# Replacements in a minibinder against an ADP-ribosylglycohydrolase

The target is an ADP-ribosylglycohydrolase from Alphaproteobacteria.

Target sequence: MTEQPNDTRHFCPGCGAPQRHFARYPWYFCSSCLETATDAEGKVLVFGNASVSGGLSWGYRDRPGERDSRALEVVCLIGGRPVLVHEARFGGVVAEPIPDRPLLDDKHVVILNRTHRLEDARARLEPVG

Starting binder: GRKEILKILKKIKKDAKDDPKYKFLEPDMQDVIEDFEFTGSLNLRMIYLVFRDFLKEKYGVKQ

This is the structural model for those sequences.
Amino acid sequence: MTEQPNDTRHFCPGCGAPQRHFARYPWYFCSSCLETATDAEGKVLVFGNASVSGGLSWGYRDRPGERDSRALEVVCLIGGRPVLVHEARFGGVVAEPIPDRPLLDDKHVVILNRTHRLEDARARLEPVG
Amino acid sequence: GRKEILKILKKIKKDAKDDPKYKFLEPDMQDVIEDFEFTGSLNLRMIYLVFRDFLKEKYGVKQ
């Protein structure tokens, strides 16, 4: 089995577009699909790095003054599918289907793909600046 | 931009590969390059923590 740096036979699970093979996250969603991510109410999310020192941040596209920068894993929806959003080891936002492993503890995981969890998740948002 | 940063990261990888003291860091530097190529971002804290001695010795003035 060959893992080649320039293998483009992988396809985005969201839109089906061909994309480069990323061995450590072989089922990653492309950036265009990640830009469509929503919570359970269909509200569009934004993701980024919490600082130049790393960390994941998330918030709502229509509420740009508020972010949560304390999460390590965020569960949300792309095209109605549950996805895990997290940070790659050396930086950057990665979205992939929910892995077949336990998520981190409740303090570091934000659940946005279930309506009854949204009140607690939204309480984490803090003003930026 | 992005292409310039990639050139810098690839140079750093080559410098680690060419130095017997730091050759063991080459796979980690490849992971940095891959993460940047796919995400467009760098976690400078993790990069500094993993590559601290190498970066200080090789590039101390440019950090």

All structures and binding outcomes here are computed, not measured.

## D35Q

The binder's D35, in helix 2, forms a salt bridge with target R24, rests against A88 and F90, and hydrogen-bonds to the F90 backbone. Carrying D35Q, the candidate is predicted to bind more weakly than its parent, the best design so far.

The model cannot place it with confidence, so its contacts are unknown. Losing the negative charge beside R24 is a plausible cause. D35 stays.

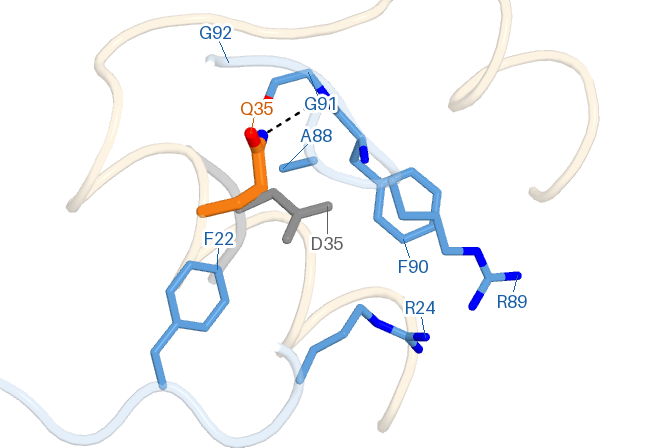
D35Q near target R24, A88 and F90, with the old side chain in gray, the new one in orange and target residues in blue. Here and below, any dashes link polar atoms that lie close in one sampled model; the description keeps to bonds found in a majority of the models.

## D31E

Also in helix 2, D31 touches target R24 and F90, holding R24 through a salt bridge and a backbone hydrogen bond. The modelled interface after D31E is more stable, and this candidate becomes the parent.

E31 keeps the packing and hydrogen bond but pairs with target R89, while binder M46 gains contact with F90. The longer side chain may fit better between the arginines.

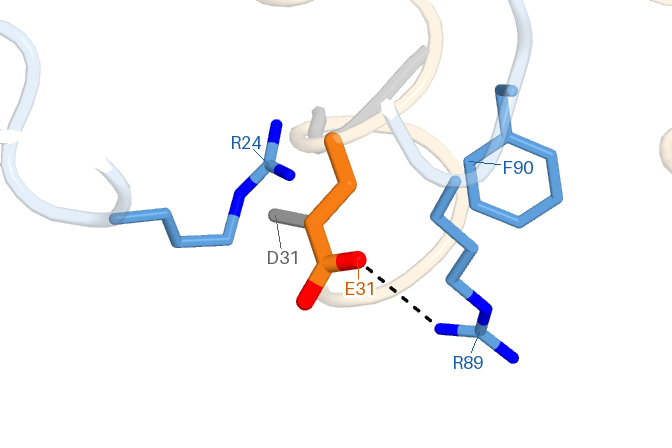
D31E with target R24, R89 and F90.

## R45K

In helix 3, the binder's R45 lies against target S53. When R45K is introduced, the predicted strength of the complex is about the same.

Lysine only grazes S53, which suggests that close packing here contributes little. The parent keeps R45.

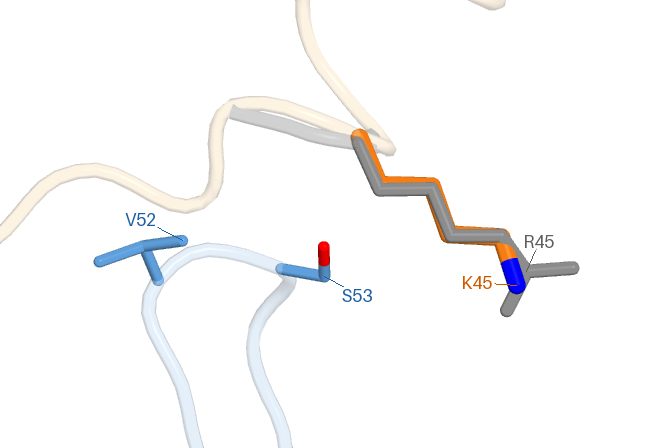
R45K beside target V52 and S53.

## E34Y

The binder's E34, in helix 2, forms a salt bridge with target R24. With E34Y, the candidate is expected to be a far weaker binder than the parent.

No reliable bound arrangement emerges. Tyrosine removes a charge and adds a bulky ring, and either could disturb the acidic cluster around R24. E34 stays.

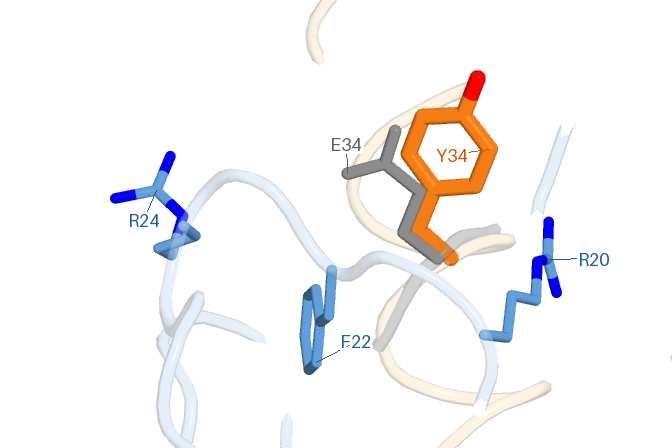
E34Y with target R20, F22 and R24.

## E31Y

The parent's E31 pairs with target R89 and lies against R24 and F90. After E31Y, the computed interface is less stable.

Tyrosine preserves the packing and the backbone hydrogen bond to R24 but loses the salt bridge. Its ring apparently offers nothing in exchange, and E31 remains.

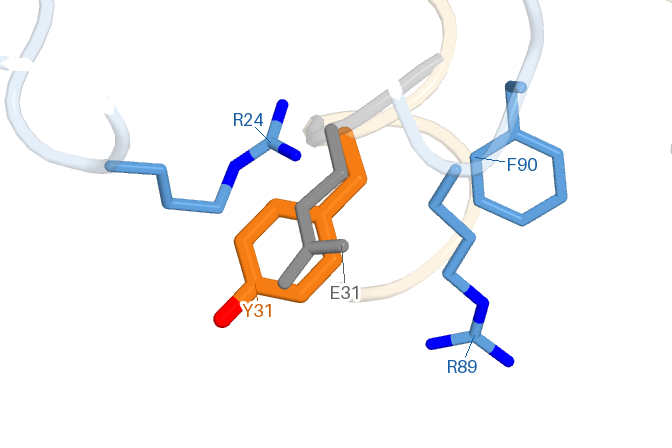
E31Y among target R24, R89 and F90.

## L44M

In helix 3, binder L44 shares a backbone-to-backbone hydrogen bond with target V52. With L44M in place, the complex is predicted to be about as tight as before.

Methionine makes the same bond, as might be expected of a contact that uses no side-chain atoms. L44 is retained.

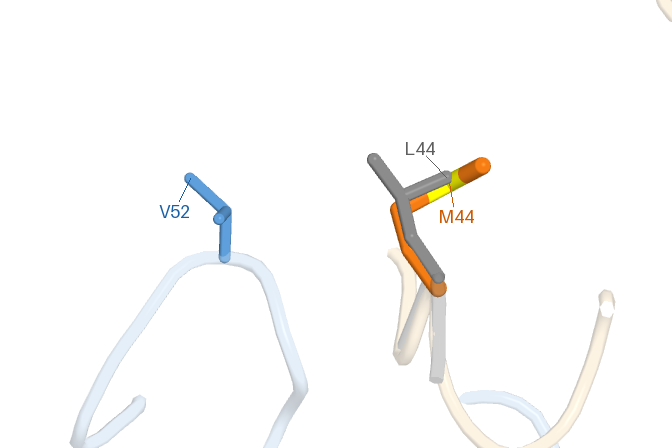
L44M next to target V52.

## F38S

The binder's F38, in helix 2, sits against target R20, H21, F22 and Y28. Carrying F38S, the candidate is a weaker binder in the prediction.

Serine reaches only F22, and binder E34 loses its salt bridge with target R24. A small polar group probably leaves too much of this aromatic patch uncovered. The parent is unchanged.

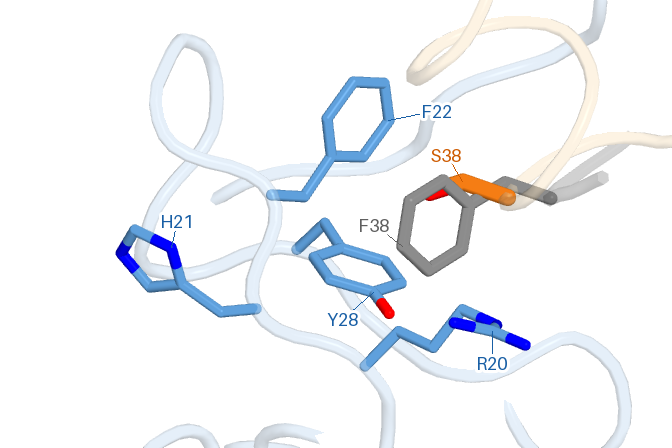
F38S with target R20, H21, F22 and Y28.

## N43E

In the loop between helices 2 and 3, binder N43 touches target G54 and F90, and its backbone hydrogen-bonds to that of F90. The interface after N43E is modelled as less stable.

The F90 contacts survive, but the new carboxylate sits close to target E87, and binder S41 loses its hydrogen bond to target N49. Repulsion between the acids is a likely cause. N43 stays.

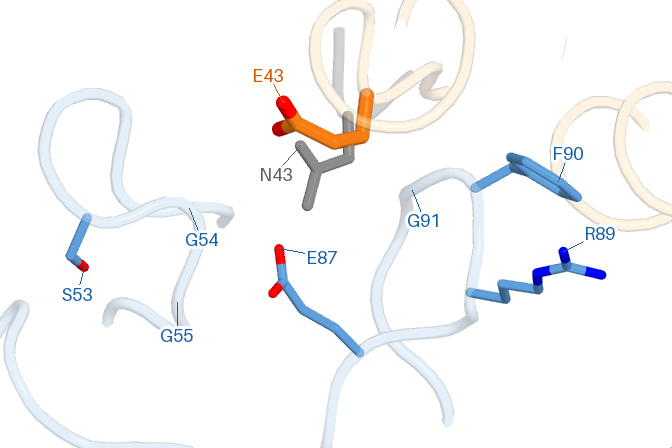
N43E near target G54, E87 and F90.

## F38L

Leucine now replaces the binder ring that contacts target R20, H21, F22 and Y28. When F38L is introduced, the predicted complex is far tighter, and the candidate becomes the parent, carrying D31E as well.

L38 nestles against F22, Y25 and Y28, while binder E34 and E37 both gain contact with F22. A compact, branched hydrophobe seems to fit these rings better than phenylalanine while supplying the nonpolar surface that serine lacks.

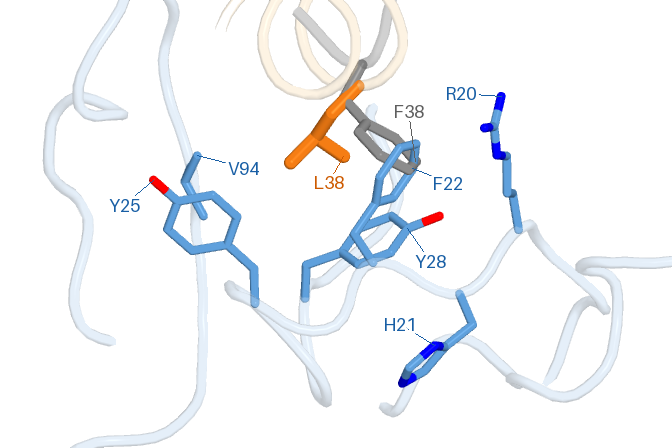
F38L among target F22, Y25 and Y28.

## E31N

In this parent, E31 forms salt bridges with target R24 and R89, alongside its packing and backbone hydrogen bond. Carrying E31N, the candidate is predicted to bind about as well as the parent.

Those bridges disappear, as does the one from binder E34 to R24. However, N31 adds a hydrogen bond to R24, binder D35 gains one to target Y25, and binder M46 meets R89. These gains may offset the losses, so a charge at 31 appears dispensable if other contacts take over. E31 is kept.

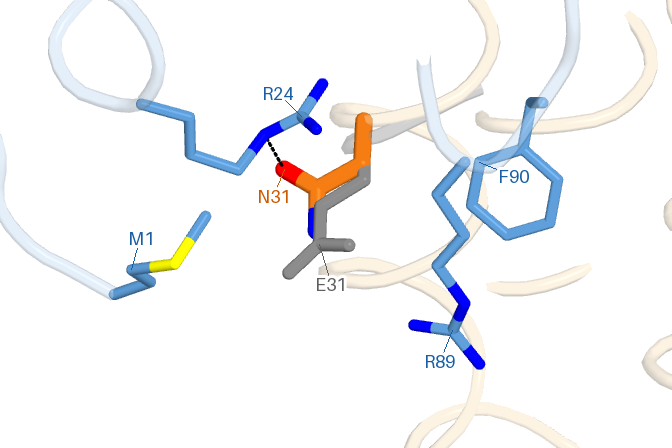
E31N with target R24, R89 and F90.

## L38H

The binder's L38 occupies the patch formed by target F22, Y25 and Y28. After L38H, the modelled interface is less stable.

Histidine touches F22 and Y28 and hydrogen-bonds to the target's H21 backbone, but it misses Y25, and binder E37 loses contact with F22. The new polar bond probably cannot make up for leucine's hydrophobic fit. L38 stays.

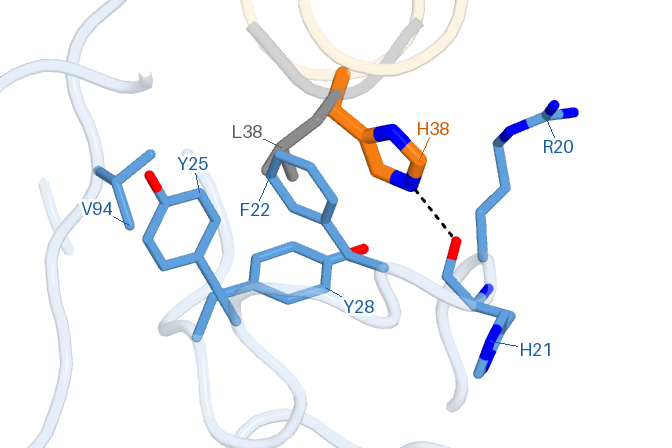
L38H beside target H21, F22, Y25 and Y28.

## M46K

In helix 3, binder M46 leans on target F90. With M46K, the complex is computed to be tighter, and this replacement joins D31E and F38L in the parent.

Lysine forms a salt bridge with target E87, while neither it nor binder N43 now packs against F90. Pairing with the acid appears to be worth more than that packing, perhaps because other binder residues already cover F90.

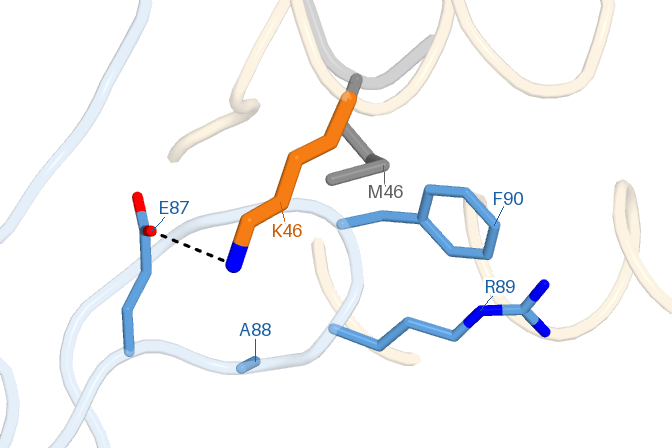
M46K near target E87 and F90.

## K46E

This replacement reverses the charge of binder K46, the partner of target E87. Carrying K46E, the candidate is expected to bind more weakly than the parent.

The salt bridge goes, along with a hydrogen bond that the parent's N43 makes to E87. Both E46 and N43 settle against target F90, and binder D35 bonds to target Y25, but these gains apparently do not repay the loss at E87. K46 remains.

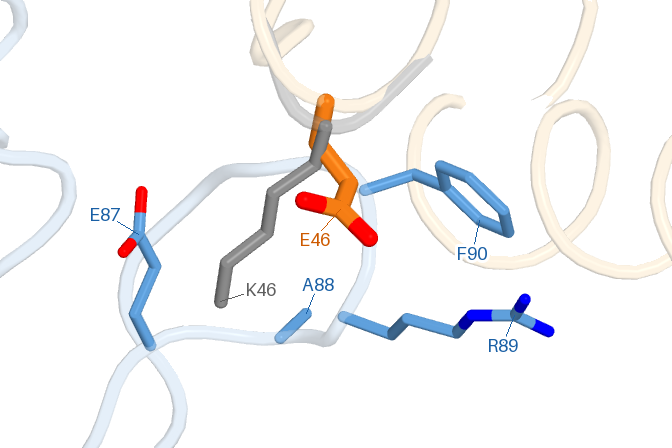
K46E with target E87, R89 and F90.

## D35H

The binder's D35 still pairs with target R24, touches A88 and F90, and bonds to the F90 backbone. The predicted interface after D35H is far less stable.

Histidine contacts target F22, A88, R89 and F90 and bonds to the R89 and F90 backbones. Yet R24 loses its salt bridges to binder positions 34 and 35 and its backbone hydrogen bond with E31, and binder E37 parts from F22. Together with D35Q, this suggests that a small acid here supports the whole network around R24. D35 is retained.

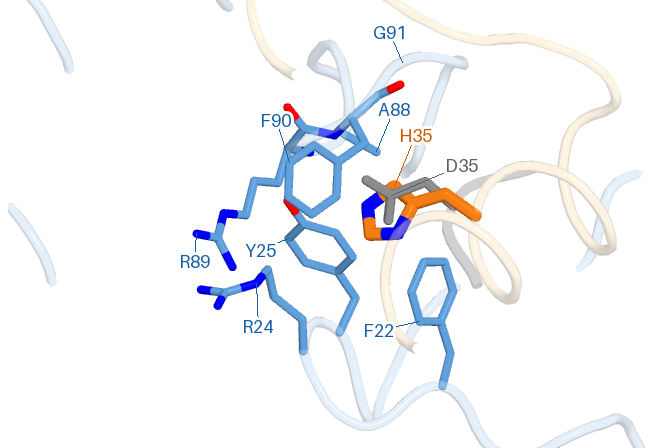
D35H among target F22, R24, R89 and F90.

## N43H

The parent's loop residue N43 touches target G54, hydrogen-bonds to E87 and shares a backbone bond with F90. When N43H is introduced, the modelled complex is far weaker.

Histidine keeps that backbone bond, rests on G54 and F90, and bonds to the G54 backbone, while binder R45 gains contact with target V52. Losing the bond to E87 may matter, but the contacts do not explain so large a drop. N43 stays.

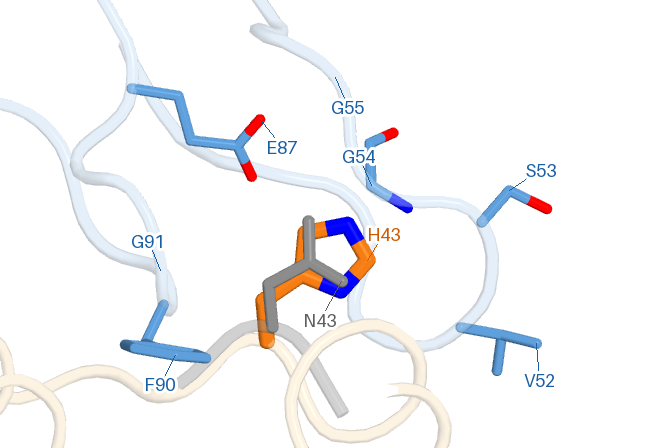
N43H with target G54, E87 and F90.

## I47V

In helix 3, binder I47 rests against target F90. With I47V, predicted binding is about the same as the parent's.

Valine still reaches F90, so isoleucine's extra carbon seems to add little. The parent keeps I47.

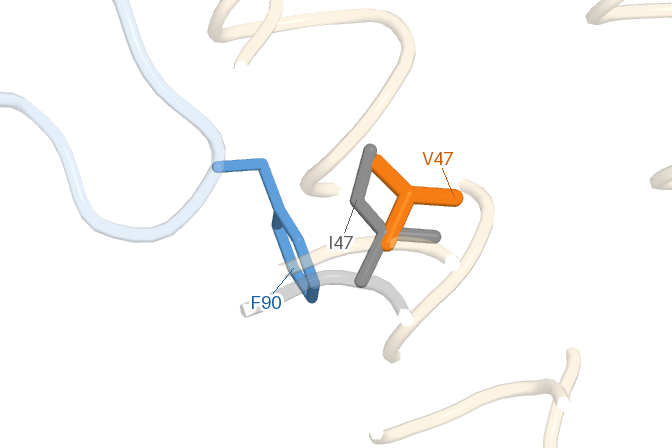
I47V beside target F90.

## K46L

Here a hydrophobic side chain replaces binder K46, which pairs with target E87. The computed interface after K46L is less stable.

Leucine lies against target F90, as methionine and glutamate do at this position, and binder N43 again trades its E87 hydrogen bond for F90 contact. Lysine's advantage thus seems to come from engaging E87, both directly and through N43. K46 is kept.

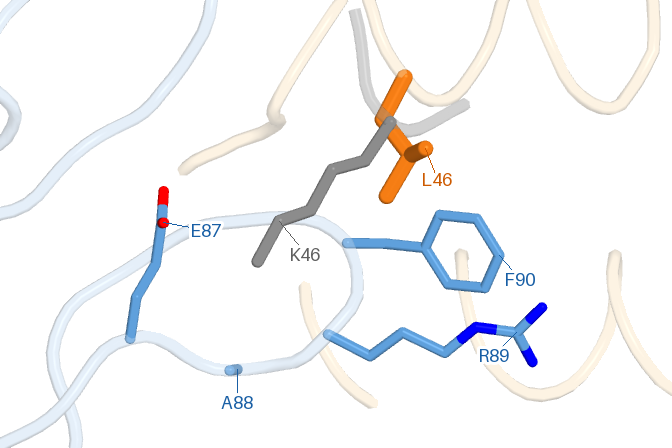
K46L near target E87 and F90.

## The design with D31E, F38L and M46K

The best design overall carries D31E, F38L and M46K. It is predicted to bind far more strongly than the starting binder, and its interface is modelled with confidence.

Final binder: GRKEILKILKKIKKDAKDDPKYKFLEPDMQEVIEDFELTGSLNLRKIYLVFRDFLKEKYGVKQ

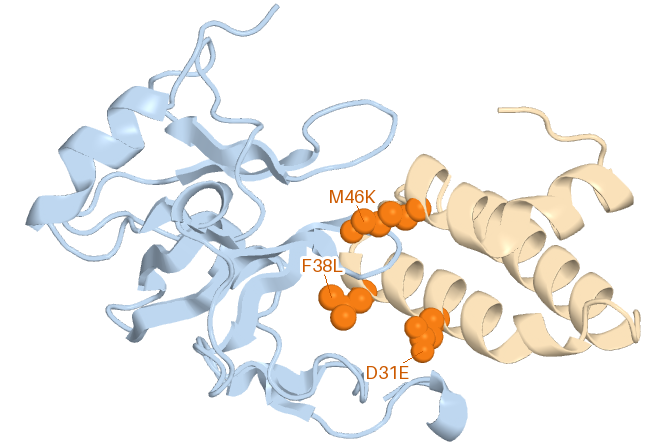
The whole final complex, with the target in pale blue, the binder in pale orange and the side chains of E31, L38 and K46 as orange spheres.

## What this target wants from a binder

The predictions favor an acidic face on helix 2 opposite the target's arginines: binder E34 and D35 pair with R24, D28 and E31 with R89, and E37 with R20. The acids at 34 and 35 look especially worth preserving, while position 31 accepts asparagine about as well as glutamate.

They also favor a compact hydrophobe, leucine, at binder position 38 against target F22, Y25 and Y28. Target F90 is covered by nonpolar binder residues V32, I47, V50 and F51, with valine tolerated at 47. Target E87 is best met by lysine at 46 and asparagine at 43. Conservative replacements at 44 and 45 make little predicted difference.

The choices to avoid in the binder, according to the predictions, are tyrosine at 31 or 34, glutamine or histidine at 35, serine or histidine at 38, glutamate or histidine at 43, and giving up the positive charge at 46. Extra contacts are no guarantee of improvement, particularly when they displace polar links to target R24 or E87.